# Swaps in an antibody Fv directed at NAD kinase

An arginine at the end of a helix, followed directly by a loop bearing a pair of glutamates, marked the site on the target, NAD kinase (nadK) from Syntrophomonas wolfei subsp. wolfei. Binding was never measured, and all structures and effects described here are computational predictions.

Target sequence: MKIILVNNRFKENTEKKAQEIAGQLSALNVEVIIDNGLDEPYAGTVDFIMVLGGDGTMLRAARRYGQRAIPVLGVNMGTVGFLSNIEINELAEYLPLILREEYSLEARMMLEVAVFQQQSLLTRVFCLNELLLRSNSPRMLSFALEISGQKLEPYRGDGLIVSTTTGSTAYSLSAGGPIADPQLDAFIVTPVASHIINKRPLVVSPEREISLHLLEEREAIIGIDGQIKMDFGAENRVLIKRAPHPLLMVNLKAKPFFTSIDRSLQRQ

Starting Fv: VH: QVQLVQSGAEVKKPGSSVKVSCKASGDTFSSYAIHWVRQAPGQGLEWMGVIIPILGTADYNQRFKGRVTITADESTSTAYMELSSLRSEDTAVYYCARGHTWKTSHGYFDYWGQGTLVTVSS VL: DIVMTQTPLSLSVTPGQPASISCRSSQSLLHSIGFNYLHWYLQKPGQSPQLLIYLGSNRASGVPDRFSGSGSGTDFTLKISRVEAEDVGVYYCMQALQTPLTFGQGTKLEIK

Predicted starting complex, target first:
């Protein structure tokens, strides 16, 4: 059995705790790979991913491993979030169940984001929360949104968010989008500081394709999960689809989404 | 409480097909593997295949040579097994069973359906 | 395919006496983390199979403690310390190490 431990070495004692857990697992004949964000993602076959940290560490794990159909467990290290299932002090209690593979899975939709320069693919990335298109200057953007080839009236403002339902409680919420049940598959398209009064957030079928491009030369960026940034200009276009595979989140302990909303949002 | 309820007995002619349903209740359907096992009269148990609903993937015993198709409908928590080109030797009781895990292997079958008798006669 | 061989294929036991059923696999069922992917089922007359023992030696919920599983690798044993009338049926071992999953031939237990 091979397990990846994902941590963020810049947050508290997560690196020390990752080494302790790796030692315990190795004593049980479990091969352990530590991913602290410094190296390339591990490319070999693994059975399980354990994320030690908050939602940000989970977002990185999802981008790195989410398309590989590997169970991912969020272990909270003290900060309340939406993506952890158990607390670090409960891990010893649940470890036997993990090793016996006695847990359930929850699917979370991801985005596939393809950025083009003219007709050439520059990059393809996956994300769990959202893509942000925004201005990188004091000037507003003028941009086109297409949904499955259907052209909407041009947008004008600071930008646009295309979010999953999991991402509905992140930047999309701050920009005026709805809170969505993360068990639903959908796109949530939320304008950022729109100057067009009737541009409302849209909830869109996950089977649609979403395309964005600028209508004027402006300095813009594409943000991915609030953690990756790419320059975006008039020569670029982005295409957004449902990713081929959902993130497979491990459920060991019941964690009701709706009863935790107020507590989790107070931290954001 | 997990419960697997199968569709009723069927009588079929050789060369036709049969589709048996298996409805799960009482927990999360999509995260567990659903296996199909058959038993000819007076014979032992034979594994036919498995579906993993959360992945939408299936794996089959090669002995059925593409005559078996296993599907799942997550919205109704129902798995289906279709066996085509029926022969008299396909007369058997067909069981669905839930594996304790989401994998095609490693699973022990902690819950079984009541069985569906399929009789193939001319 | 992993071949599972049960012995005996039939067993007739006086009530209150012990019974022992052997299951052998054509290759090791022991995983490197120490689990044997070998399970036992009982099919009582007219009923669906029911889980009896999982991972070689663990009793399923509701299974009496007169049932025990032992063995590792290629050789496994199911023991009934004192046979009761309700134990009548066919016992199957199953390997779950790899697909296709395979059963032993079954052992029919009868009361003398």

Binder residues carry H: or L: for the heavy or light chain and are numbered sequentially along each; target residues have no prefix. In the starting model, L:Phe35 and L:Leu55 lay against Arg100, CDR-H3 engaged Glu101 and Glu102, and H:Ile54 and H:Trp102 covered Leu105. Each mutant was built on and compared with the baseline, the best design up to that point.

## H:D27G + H:H106Q

This mutant scored far below the baseline. H:His106 in CDR-H3 had hydrogen-bonded to Glu101, whereas H:Asp27 in CDR-H1 had no stable contact. The mutant could not be placed reliably on the target, so loss of that bond was only a possible cause.

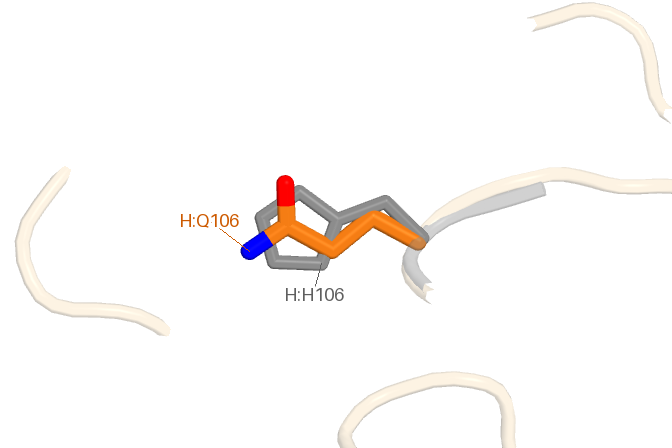
H:H106Q, with the old binder overlaid on the new pose, the old side chain gray and the new orange; target residues, blue in other close-ups, are too distant to appear. Dashes in these pictures mark polar contacts in a single prediction; the text follows the consensus of the predictions, so the two can differ.

## H:D27G + L:N36T

The predicted effect of this pair was negative. Neither the CDR-H1 nor the CDR-L1 position engaged the target consistently before or after, so the contacts left the decline unexplained.

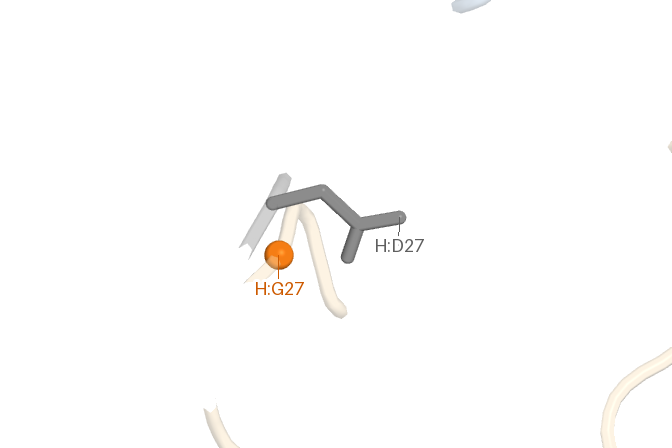
H:D27G, with no target residue near enough to draw.

## H:T57K + H:A58T + L:S32D + L:F35L + L:N58D

Together these swaps scored above the baseline, and all were carried forward. In CDR-L2, L:Asp58 formed a salt bridge with Arg100, where the asparagine had made no lasting contact. In CDR-L1, the smaller L:Leu35 stayed against Arg100 but no longer reached Leu99, and L:Asp32 preserved the backbone hydrogen bond to Asn29. Both CDR-H2 positions remained outside the interface. The new charge pair plausibly helped, although it was never introduced alone.

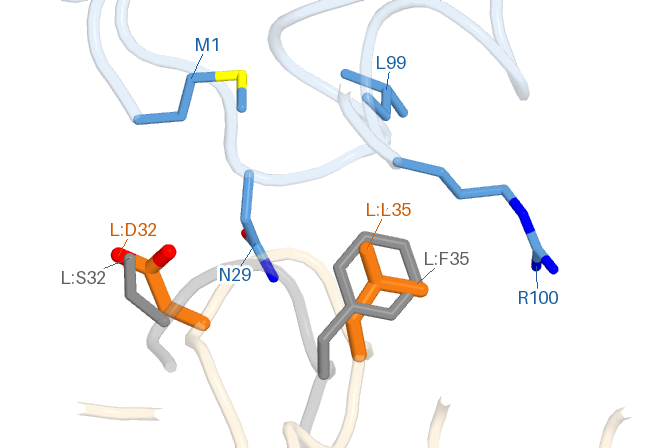
L:F35L and L:S32D with target Met1, Asn29, Leu99 and Arg100.

## L:H31R

This CDR-L1 swap scored about level with the baseline and was not kept. Arginine rested on Met1 as histidine had. Added packing of H:Leu55 against Leu248 and L:Asp32 against Asn29 brought no evident benefit.

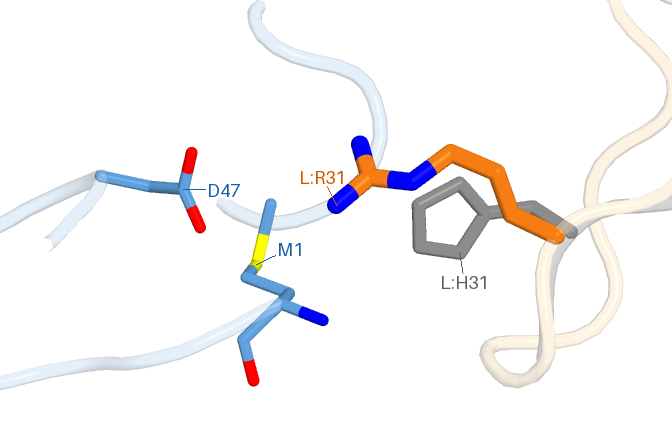
L:H31R beside target Met1 and Asp47.

## H:S105T + L:H31R

The predicted effect was neutral, and the baseline stood. Neither serine nor threonine at H:105 in CDR-H3 held a target contact, and L:Arg31 only grazed Met1 and Asp47. H:Trp102 lost its hydrogen bond and packing with Tyr103, apparently at little cost.

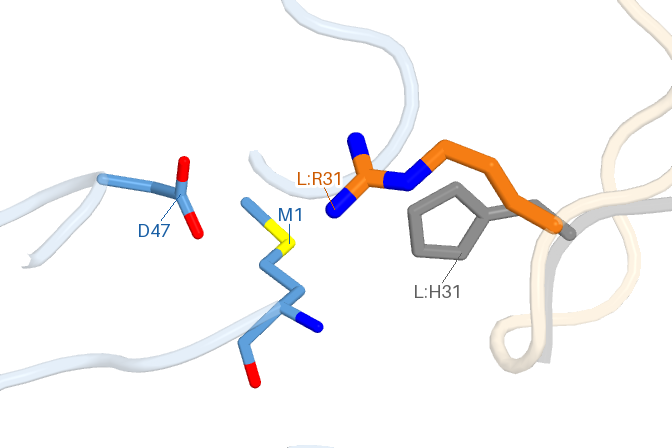
L:H31R in the double mutant, with target Met1 and Asp47.

## H:S31I + H:H106N + L:L35Q

These swaps had a large negative predicted effect. Beforehand, H:Ser31 in CDR-H1 had lain against the strand residues Ser104 and Leu105, H:His106 had packed and hydrogen-bonded with Glu101, and L:Leu35 had touched Arg100. No dependable pose emerged afterward. Crowding at the strand, altered hydrogen bonding and lost nonpolar packing were all possible causes that could not be separated.

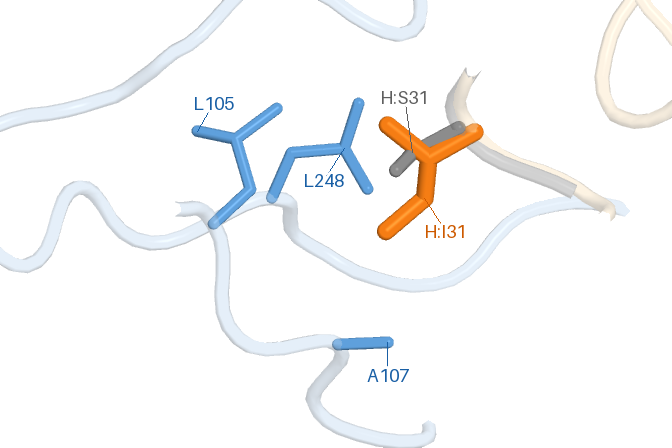
H:S31I with target Leu105, Ala107 and Leu248, the old binder superposed on the new pose.

## H:S30K

The lysine mutant scored slightly below the baseline. The longer CDR-H1 side chain brushed Ala107, where serine had made no stable contact. Elsewhere, H:Tyr108 gained packing against Glu102, but H:Lys103 lost its salt bridge to Asp47, perhaps an unfavorable trade.

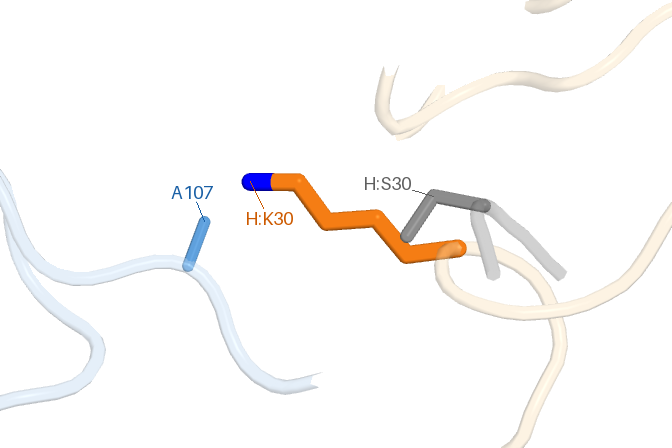
H:S30K near target Ala107.

## L:L55F

A slightly positive predicted effect made this mutant the new baseline. Both leucine and phenylalanine at this CDR-L2 position packed against Arg100. A flat aromatic ring can offer arginine a broader surface and a cation–π interaction, which may have accounted for the small gain.

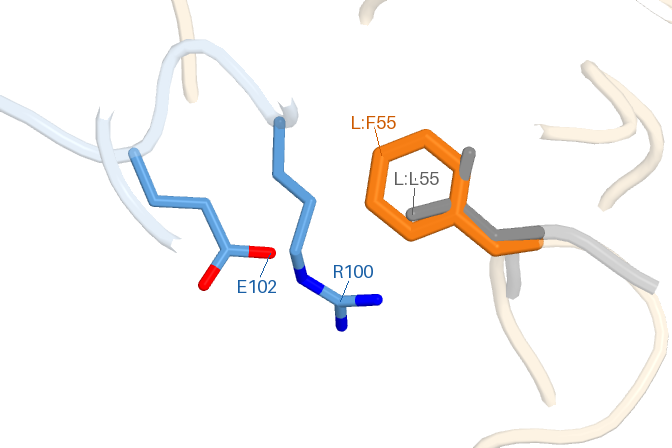
L:L55F with target Arg100 and Glu102.

## H:Y32F + H:K57R + L:H31R

This combination scored much like the baseline and was set aside. H:Phe32 in CDR-H1 met Ser104 as tyrosine had, suggesting that the hydroxyl was dispensable. H:Arg57 stayed out of contact, and L:Arg31 skimmed Asp47 as well as Met1. The hydrogen bond from H:Tyr108 to Glu102 disappeared without a net penalty.

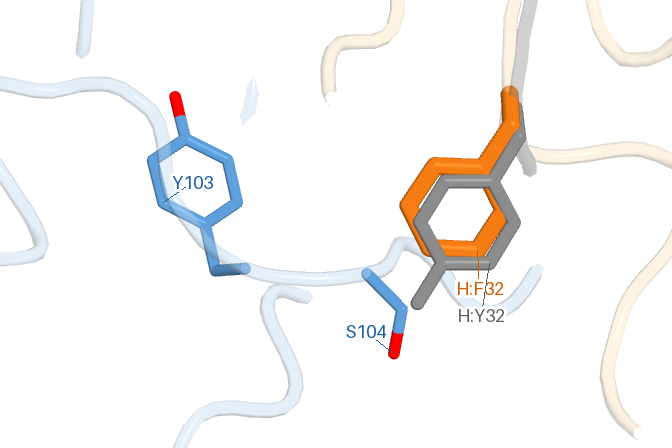
H:Y32F beside target Tyr103 and Ser104.

## L:Y54L

This framework swap left the prediction essentially unchanged and was not retained. Tyrosine and leucine each made only glancing contact with Arg100 and Glu102, consistent with a peripheral role. H:Tyr108 gained packing with Glu102, while H:Ser31 lost a hydrogen bond to the Leu105 backbone.

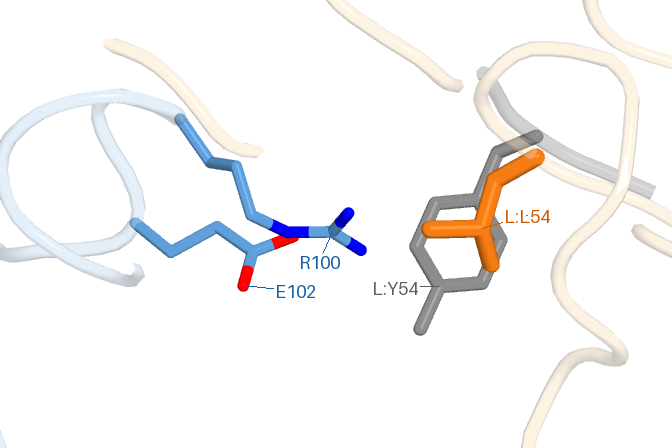
L:Y54L with target Arg100 and Glu102.

## H:V50G + H:G56S + H:T58A + L:H31R

This mutant scored slightly above the baseline and replaced it. Where L:His31 had scarcely reached Met1, arginine packed against it and formed a salt bridge with Asp47. Meanwhile, H:Lys103 gave up its own bridge to Asp47 and its packing with Glu101, and H:Trp102 lost its hydrogen bond to Tyr103.

The swapped CDR-H2 positions made no lasting contact, though neighboring H:Leu55 now reached Ala69. Because L:H31R had been neutral alone, the gain may have depended on a subtle adjustment of that loop, but no single swap could be credited.

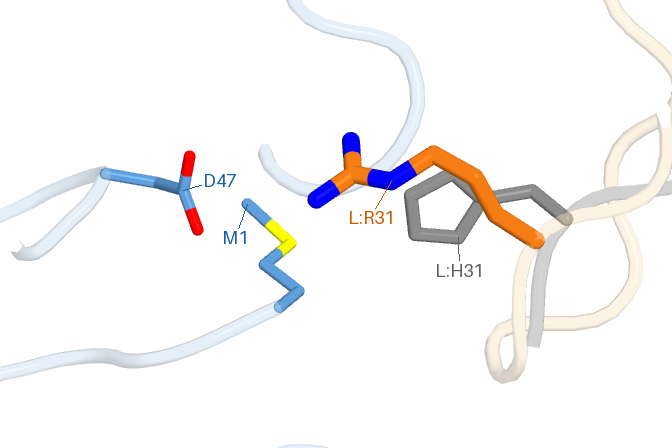
L:H31R in the quadruple mutant, with target Met1 and Asp47.

## L:F55E

The predicted effect of this swap was strongly negative. Glutamate replaced the ring's packing on Arg100 with a salt bridge, but it also sat close to the like charge of Glu102, and L:Asp58 lost its bridge to Arg100. The bond from H:Ser31 to the Leu105 backbone and the packing of L:Ile33 on Leu99 also vanished.

New contacts of H:Ile54 with Glu106, H:Thr101 with Glu101 and H:Trp102 with Tyr103 did not compensate. The acid seemingly displaced an existing charge pair while adding repulsion and removing nonpolar surface.

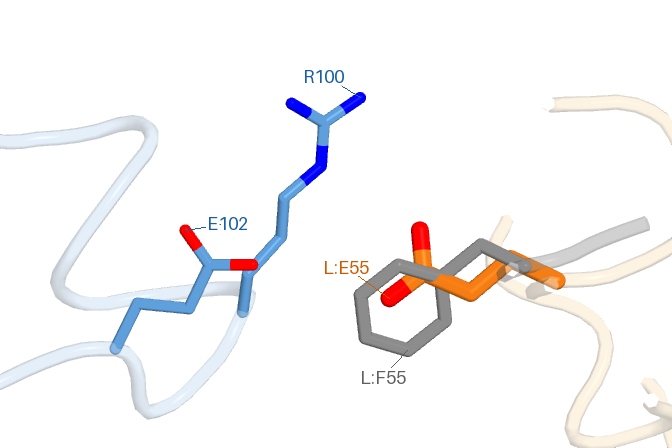
L:F55E with target Arg100 and Glu102.

## H:S31T

Threonine here scored slightly below the baseline. It kept the packing with Ser104 and Leu105 but not serine's hydrogen bond to the Leu105 backbone, and H:Leu55 came away from Leu248. The extra methyl group may have hindered a close approach to the strand.

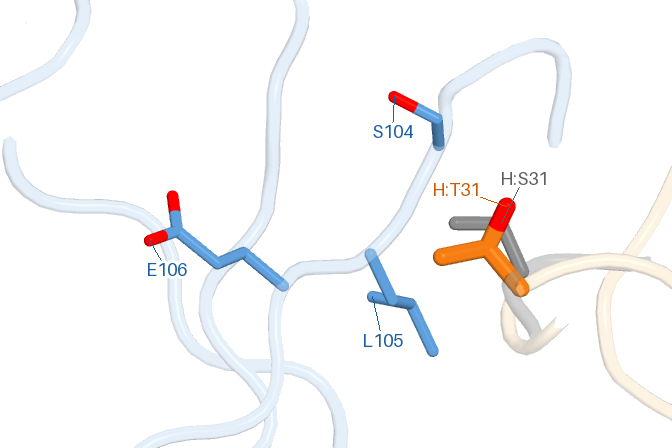
H:S31T beside target Ser104, Leu105 and Glu106.

## H:D27G + H:S30K + H:K57R

No appreciable predicted effect followed these swaps, and none was kept. H:Lys30 again grazed Ala107, while the other positions stayed outside the interface. Tolerance of H:D27G here suggested that its partners had driven the earlier declines, although the background differed.

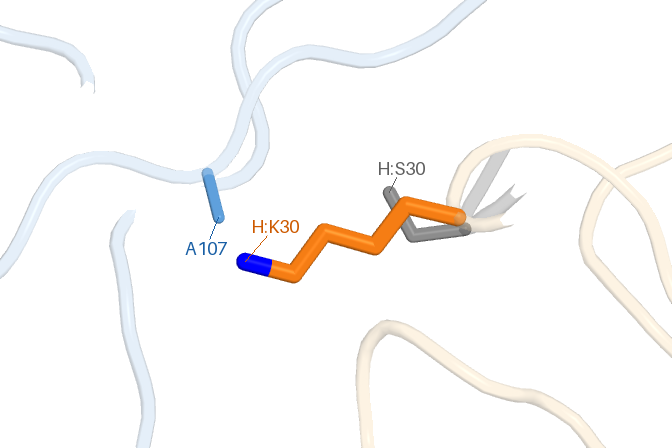
H:S30K in the triple mutant, with target Ala107.

## The final design and the target's preferences

The best design scored far above the start, with a confidently predicted interface. It carried H:V50G + H:G56S + H:T57K + L:H31R + L:S32D + L:F35L + L:L55F + L:N58D, position H:58 having returned to alanine.

Final Fv: VH: QVQLVQSGAEVKKPGSSVKVSCKASGDTFSSYAIHWVRQAPGQGLEWMGGIIPILSKADYNQRFKGRVTITADESTSTAYMELSSLRSEDTAVYYCARGHTWKTSHGYFDYWGQGTLVTVSS VL: DIVMTQTPLSLSVTPGQPASISCRSSQSLLRDIGLNYLHWYLQKPGQSPQLLIYFGSDRASGVPDRFSGSGSGTDFTLKISRVEAEDVGVYYCMQALQTPLTFGQGTKLEIK

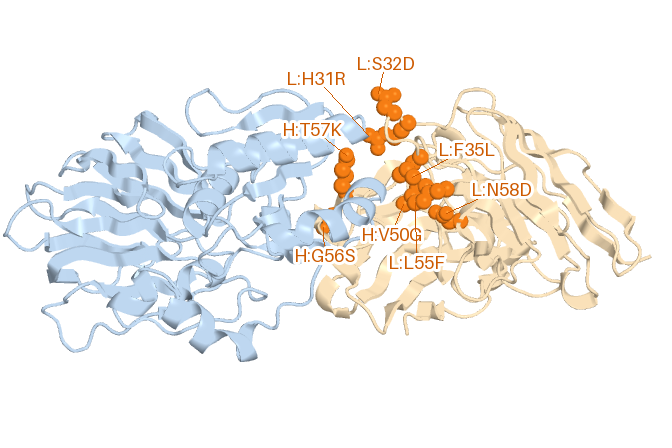
The whole final complex, with the target pale blue, the binder pale orange and side chains that differ from the start as orange spheres.

The predictions favored surrounding Arg100 with nonpolar side chains, L:Leu35 and preferably an aromatic at L:55, with its acidic partner placed at L:Asp58. The adjoining acidic loop was met by donors and positive charge from CDR-H3: H:Thr101, H:Lys103 and H:His106 at Glu101, and H:His100 and H:Tyr108 at Glu102. Hydrophobic H:Ile54, H:Leu55 and H:Trp102, none of which was varied, covered the patch around Pro71, Leu105 and Leu248. A small hydroxyl side chain suited H:31 beside the Leu105 backbone, while L:Arg31, near Met1 and Asp47, accompanied a gain only in combination.

The predictions argued most clearly against an acid at L:55, close to Glu102, and more mildly against threonine at H:31 or lysine at H:30. They also favored keeping H:His106, since both mutants that replaced it scored far below the baseline, although each carried other swaps.